User: The target is BluF, a blue light- and temperature-regulated antirepressor from Alphaproteobacteria, possibly just one domain of it: MPLTQLIYASQPFGFDPAMLAGILLDARRYNARDDITGALIVRGDMYLQLLEGPKPKVEATYDRIIQDDRHVNPVRLMHREVQERMFPKWSMLDDPAQSWVWSIAEVRGGALERFSAGQEALKFFQRLAASRCDTAG

The starting design is a 79-residue minibinder: MDLKDLRKLFKRAEKFLDNGNTSLEEFLKAFTKFYREMQDYEEEIKSSGDKEEKKFFKKIAKIFYRRFRKEYRKLRRSQ

Computed backbone of the complex, before any changes:
């Protein structure tokens, strides 16, 4: 059975470590229950998240996420079928945005609205996944 | 931008929030605008601000984001 992979971005209320911790606790609990894996790239102006798992569970999770009051302006960047998980060991890997993610100026300038935004975000997550496969040693 | 500019920005944000008759759509547009002004200030003090200015900015920013989230939650309950 193929998996559904979904990428979205949203705007947090600034960078708030306590609020982020709560988001991650909820995500890890619900994702483990629903056989969802993924990653969250974090910056004060943007959450960028990848979710992957069974289609009905991923879609229900996204419906809950767009109603979450810990961020605003969610935009779906990618929704596709995949045969393998990108983050199979992680109910939710979190990582701060690195220099190779869209800059704050690029986001202000409409990076999330580009035709290519979904493919760009996918490359960011591919790079993140590659960087983490070596840390398990 | 200096501390006087940050205080003016915060007062404008408080006046907006106290006005009370804002649609969710207009709230989200205003939040984005105020957020960008806060980012501009943060960028300026990152390169030129001293420890006291950075500490003061962090306190103001925390209050700013908490006030905006509180209003967001209120507007959602009334929709």
């Amino acid at each position: 059975m193929p998996l559904t992979q979904l990428i979205y971005a949203s705007q947090p209320f600034g960078f708030d470590p306590a609020m982020l911790a709560g988001i991650l606790l909820d995500a890890r609990r619900y994702n483990a229950r629903d056989d969802i894996t993924g990653a969250l790239i974090v910056r004060g102006d943007m959450y960028l998240q990848l979710l992957e798992g069974p289609k009905p569970k991923v879609e229900a999770t996204y419906d809950r996420i767009i109603q979450d009051d810990r961020h605003v302006n969610p935009v779906r960047l990618m929704h596709r079928e995949v045969q393998e998980r990108m983050f199979p060991k992680w109910s939710m890997l979190d990582d701060p945005a690195q220099s190779w993610v869209w800059s704050i100026a690029e986001v202000r300038g409409g990076a999330l609205e580009r035709f290519s935004a979904g493919q760009e975000a996918l490359k960011f997550f591919q790079r993140l996944a590659a960087s983490r496969c070596d840390t398990a040693g | 931008m200096d501390l006087k500019d940050l205080r003016k920005l915060f007062k404008r944000a408080e006046k907006f929030l106290d006005n009370g008759n804002t649609s969710l759509e207009e709230f989200l547009k205003a939040f984005t605008k105020f957020y960008r002004e806060m980012q501009d200030y943060e960028e300026e003090i990152k390169s030129s601000g001293d420890k006291e200015e950075k500490k003061f900015f962090k306190k103001i920013a925390k209050i700013f984001y908490r006030r905006f989230r509180k209003e967001y939650r209120k507007l959602r309950r009334s929709q």

Where do they meet?

Model: The site combines target loops (Q11 to G14, G44, D45, D68 to N73) with helical residues M19, Q67, I104, V107 and R108. The binder presents helices 2 and 3, with its F31, Y65, F68, R69 and Y72 gathered around target F13. All structures and binding outcomes here are computational estimates, and none has been measured.

User: What happens in the first trial, F68R?

Model: Computed binding goes down sharply. Binder F68, on helix 3, rests against target F13, and with arginine there the complex cannot be placed reliably. A charged side chain probably suits this aromatic patch poorly. The starting design remains the running best.

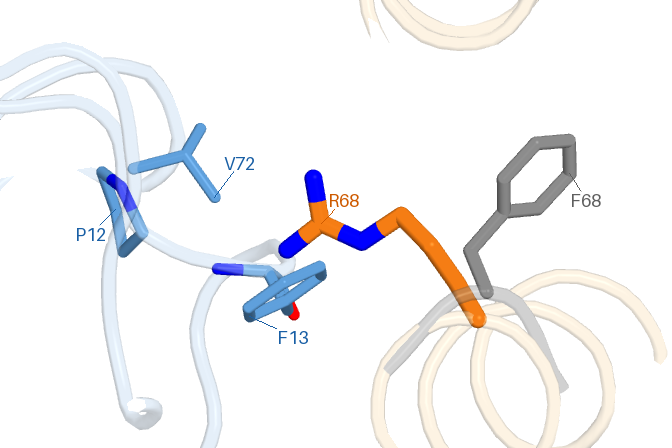
F68R laid onto the earlier design's pose near target P12, F13 and V72, with the old side chain gray, the new one orange and target residues blue. Here and below, any dashes link polar atoms that lie close in one sampled model; the description keeps to bonds found in a majority of the models.

User: How about R36A, D40N, F68L and R73K together?

Model: This variant underperforms in silico. On helix 2, A36 only grazes target R108, and N40 hydrogen-bonds to it where D40 forms a salt bridge. On helix 3, L68 still meets target F13, while K73 touches target D69 without arginine's salt bridge. Binder T32 gains a hydrogen bond to target N73. The lost charge pairs may explain the drop, though no substitution is isolated.

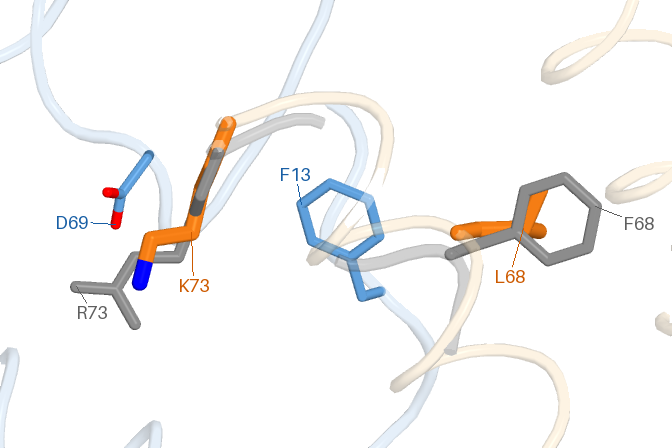
R73K and F68L beside target F13 and D69.

User: And D40S, Y65F, R69Q and R76H?

Model: They bring a large predicted loss, with no dependable pose. In the running best, binder D40 pairs with target R108, Y65 lies against target F13 and G14, and R76 hydrogen-bonds to target Q67. Binder R69 packs against target F13 and M19 and holds target D69 by a salt bridge and a backbone hydrogen bond. Serine and glutamine cannot supply those charge pairs, which may contribute.

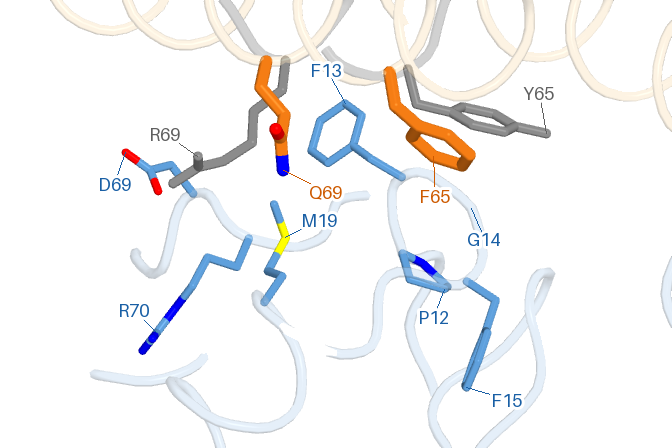
R69Q and Y65F laid onto the earlier design's pose near target F13, G14, M19 and D69.

User: What do L28F, F31Q, R36W and R69M do?

Model: Computed binding falls steeply, and the binder's placement is uncertain. Its L28 and F31 ordinarily cover target V72, with F31 also reaching target Q11 and F13. Glutamine makes that surface polar, positions 28 and 36 gain bulky rings, and methionine cannot form a salt bridge with target D69. Any of these could be responsible.

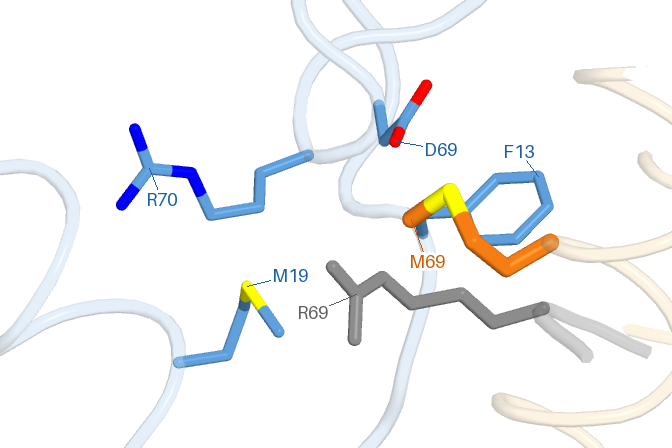
R69M near target F13, M19, D69 and R70.

User: What about R36Y alone?

Model: It outperforms the starting design in silico. Binder R36, on helix 2, presses against target R108, putting positive charges close together. Tyrosine keeps the packing without the charge, so relief of repulsion is a likely explanation. The predicted gain comes even though binder Y35 loses its hydrogen bond to the target G44 backbone. R36Y is carried forward as the running best.

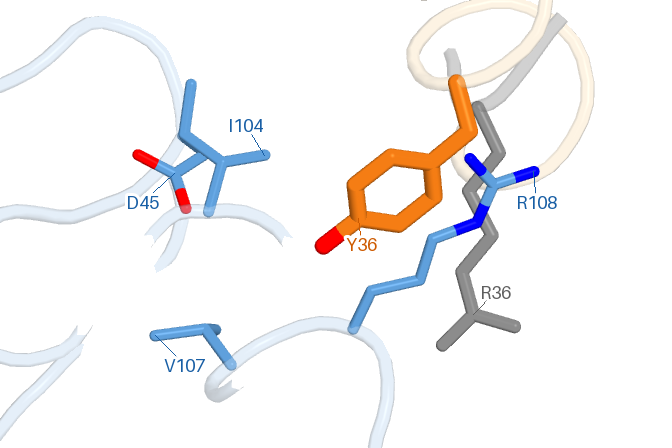
R36Y near target D45, I104, V107 and R108.

User: How does K62R fare on that background?

Model: Computed binding is essentially unchanged. Neither lysine nor arginine at this helix 3 position makes lasting contact with the target, and the charge stays the same. Binder R76 stops packing against target Q67, at no evident cost. The substitution is not kept.

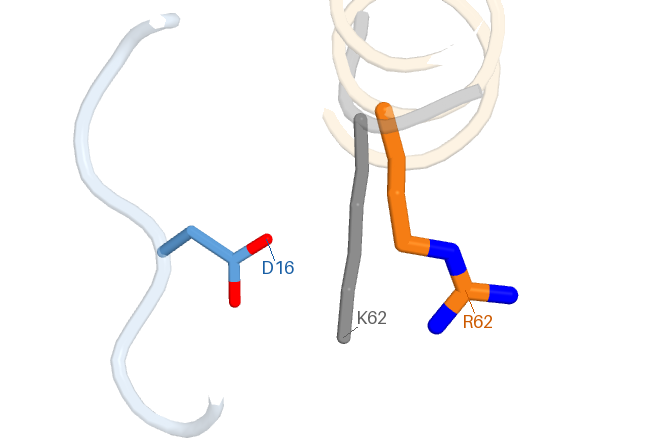
K62R with target D16.

User: What comes of L28Y, F31W, Y36Q and Y72I?

Model: The variant underperforms badly in silico. Binder Y28 keeps target V72 and adds N73, W31 keeps phenylalanine's partners, and Q36 still touches target R108. However, I72 reaches only target F13, giving up tyrosine's contacts with target D69 and V72. Binder R69 also ends up near the like-charged target R70, while Y35 regains its bond to the target G44 backbone. Lost packing and repulsion may both matter.

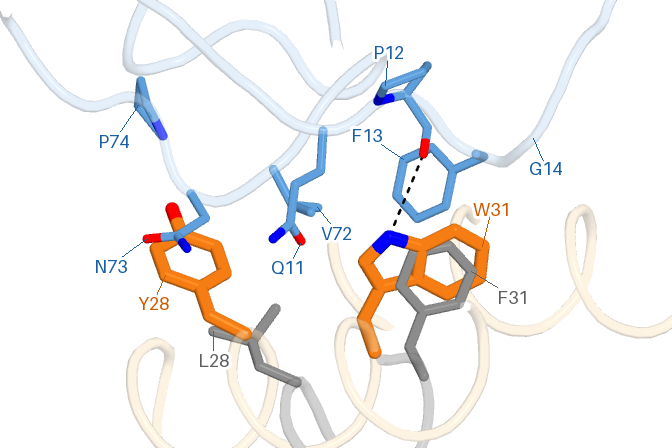
F31W and L28Y near target Q11, F13, V72 and N73.

User: And T32A, Y36L, R66H and R69Q?

Model: The predicted loss is large, and no trustworthy pose emerges. Binder T32 only brushes target Q11 and N73, but Y36 leans on target R108, and R66 and R69 form salt bridges with target D16 and D69 respectively. Histidine and glutamine largely remove the positive charge facing those aspartates, a plausible part of the cause.

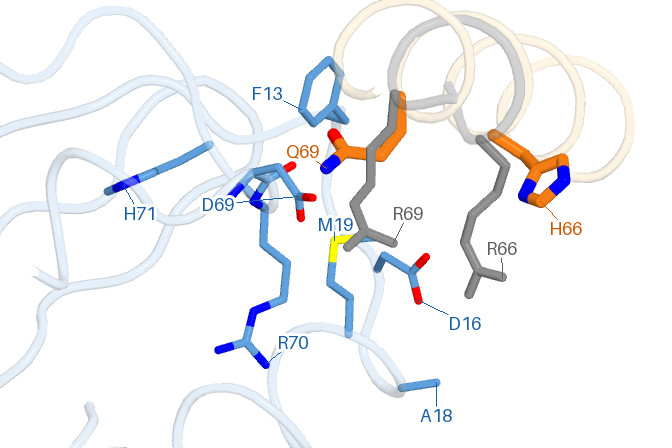
R69Q and R66H laid onto the earlier design's pose near target F13, D16, M19 and D69.

User: What happens with L28F, Y65R, R69I and R76L?

Model: Computed binding drops heavily, leaving the arrangement unresolved. Binder position 28 grows bulkier beside target V72, and a charge replaces the ring lying on target F13 and G14. The aliphatic side chains at 69 and 76 cannot reproduce arginine's polar bonds to target D69 and Q67. Helix 3 probably ends up mismatched to both kinds of surface.

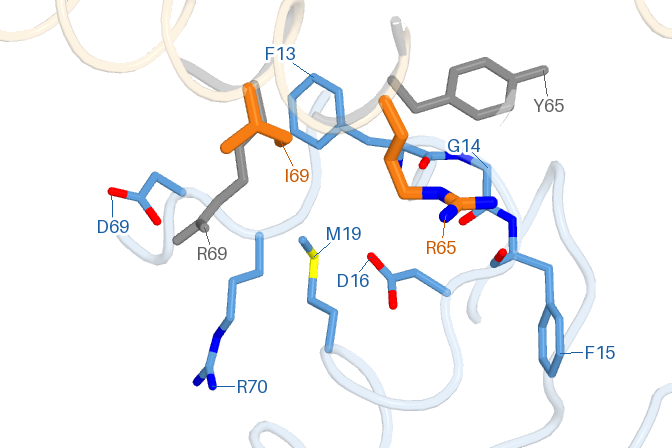
Y65R and R69I laid onto the earlier design's pose near target F13, G14, M19 and D69.

User: What does Q39I do by itself?

Model: It performs about level with the running best in silico. In this background binder Q39, on helix 2, already packs against target I104, and isoleucine does the same. Binder Y35 recovers its hydrogen bond to the target G44 backbone. A hydrophobic partner seems natural for I104, but it brings no clear predicted gain and is not adopted here.

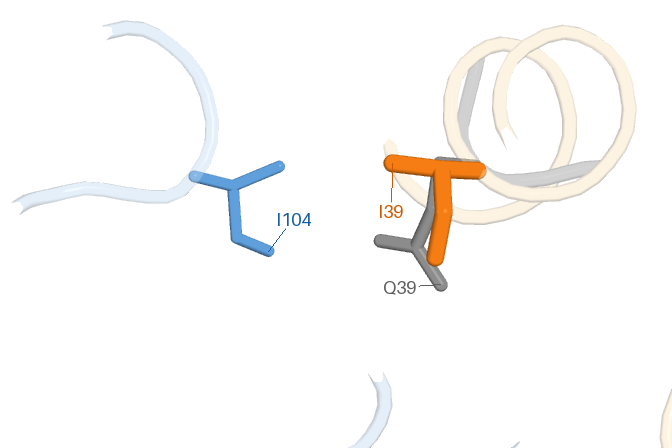
Q39I beside target I104.

User: How about Y36I, R66E, R69N and R76K?

Model: A large predicted loss follows, without a reliable pose. Binder R66's salt bridge to target D16 gives way to an acid that could repel it, and asparagine is short and neutral where R69 pairs with target D69. The ring against target R108 and the arginine bonding to target Q67 also go, so the blame cannot be divided.

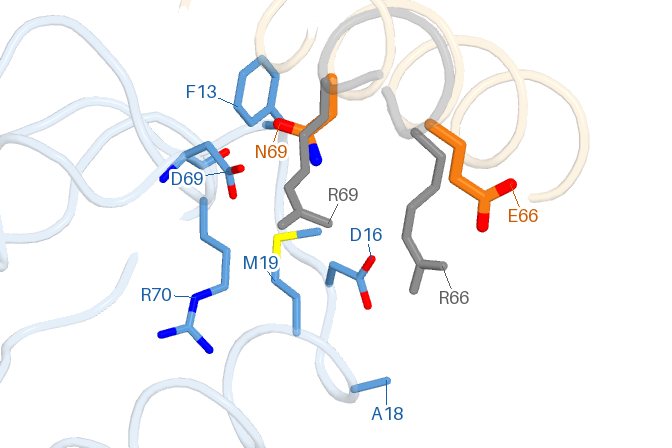
R69N and R66E laid onto the earlier design's pose near target F13, D16, M19 and D69.

User: And L28F, Y36E, Y65K and R66N?

Model: Computed binding goes down a long way, and the docking is again uncertain. The binder loses the rings facing target R108 and F13, along with the charge that pairs with target D16, and gains bulk beside target V72. Glutamate at 36 could in principle attract R108, but nothing here shows it doing so. Keeping binder R69 is evidently not enough.

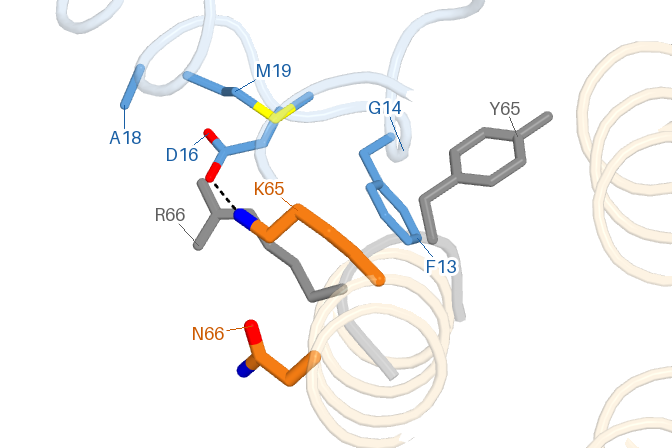
Y65K and R66N near target F13, G14, D16 and M19.

User: What about K11R, N19L, Y35L and Q39I?

Model: This combination outperforms the running best in silico. Binder positions 11 and 19, on helix 1, have no stable target contact before or after. On helix 2, L35 still packs against target D45 but gives up tyrosine's hydrogen bond to its backbone and the contact with target G44. I39 touches target D45 as well as I104. Binder Y36 now packs against both and hydrogen-bonds to D45, while F31 leaves target Q11.

The smaller leucine may let its neighbours settle closer. Q39I alone makes little difference, though, and the others are not tested separately, so the credit belongs to the set. All four join R36Y in the new running best.

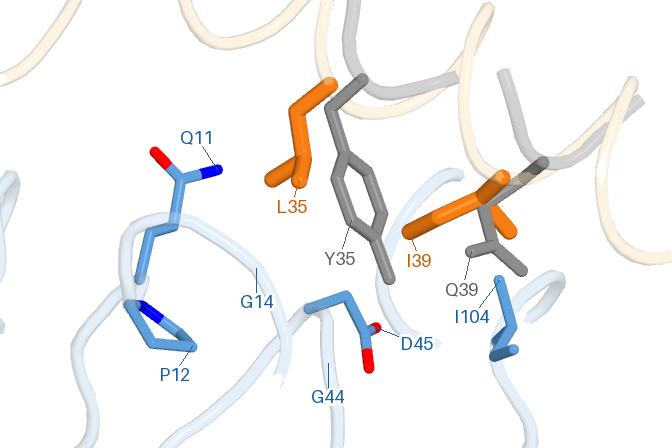
Y35L and Q39I near target G44, D45 and I104.

User: What does Y65F do from there?

Model: Computed binding holds about steady. Phenylalanine lies against target F13 and G14 just as tyrosine does, suggesting that the hydroxyl is dispensable. Binder Y36 loses its hydrogen bond to target D45 without a clear penalty, so that bond may not be essential either. The running best keeps Y65.

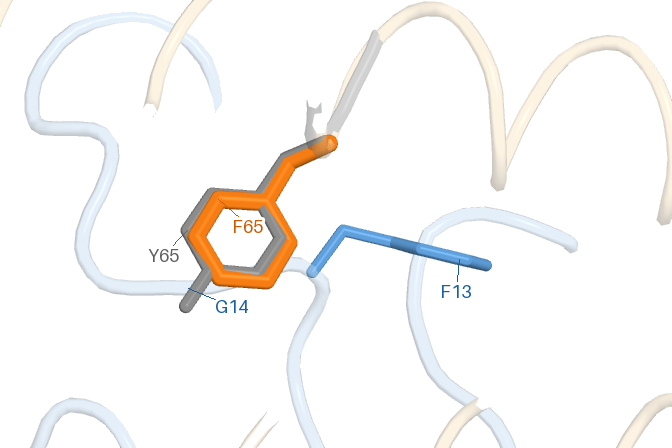
Y65F beside target F13 and G14.

User: And L28V, F31K, Y36Q and D40N?

Model: The variant falls far below the running best in silico. Binder V28 only skims target V72 and N73. K31 hydrogen-bonds to the target P12 backbone but puts a charge against target F13 and V72. Q36 keeps target R108 while losing D45 and I104, and N40 forfeits the salt bridge to R108. Binder R66 gains a salt bridge with target D16, but R69 nears the positive target R70. Poorer packing along helix 2 probably outweighs the new bonds.

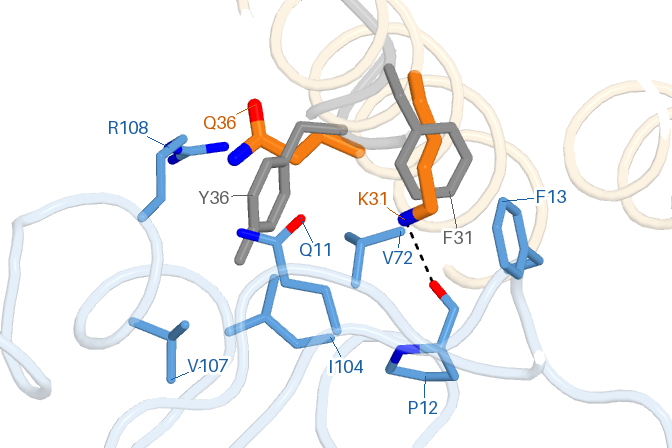
F31K and Y36Q near target P12, F13, V72, I104 and R108.

User: What results from T32V, Y36M, E43I and Y72K?

Model: They give a large predicted loss and no credible pose. Valine lacks the hydroxyl with which binder T32 now bonds to target Q11. Methionine replaces the ring spanning target D45, I104 and R108, and lysine replaces the one spanning target F13, D69 and V72. Binder E43 scarcely reaches target I104 to begin with. Losing those rings is a plausible cause, though it is not isolated.

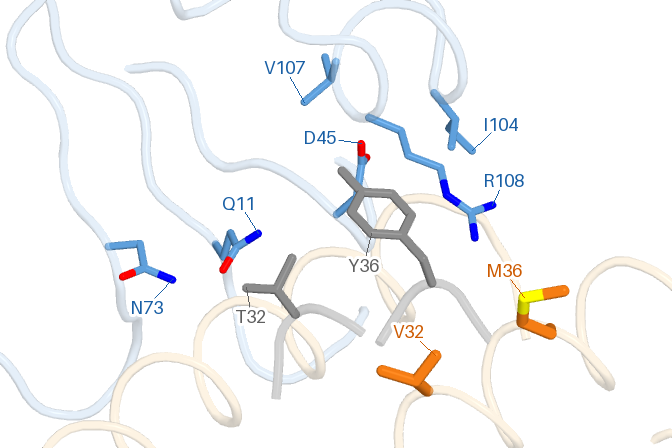
Y36M and T32V laid onto the earlier design's pose near target Q11, D45, I104 and R108.

User: Which design is best overall?

Model: The one carrying K11R, N19L, Y35L, R36Y and Q39I, which far outperforms the start in silico and has a confidently modelled interface: MDLKDLRKLFRRAEKFLDLGNTSLEEFLKAFTKFLYEMIDYEEEIKSSGDKEEKKFFKKIAKIFYRRFRKEYRKLRRSQ

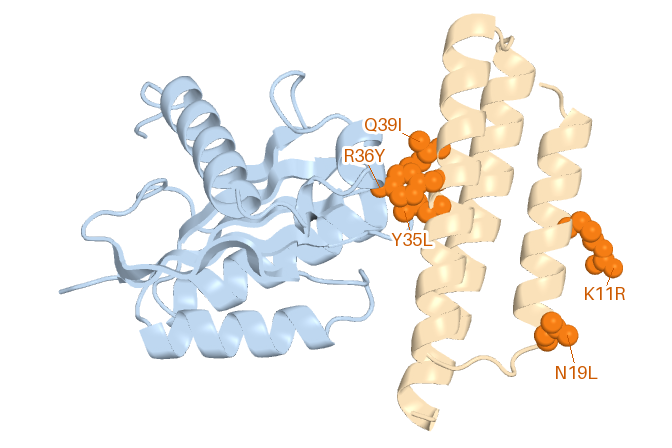
The whole final complex, with the target pale blue, the binder pale orange and side chains that differ from the start as orange spheres.

User: What does this target want from a binder?

Model: The predictions favor a hydrophobic, largely aromatic cover for target F13 and V72, supplied by binder L28, F31, F68, Y72 and either tyrosine or phenylalanine at 65. Beside it, they favor binder R69 and R73 pairing with target D69, and R76 hydrogen-bonding to target Q67. On helix 2, they favor T32 against target Q11, L35, Y36 and I39 across the target's D45, I104 and R108 patch, and D40 to pair with R108.

They disfavor a positive residue at binder 36, charges in the aromatic cluster, and giving up the salt bridges. The evidence is cleanest for tyrosine over arginine at 36 and phenylalanine over arginine at 68. Most other preferences are inferred from contacts and grouped substitutions.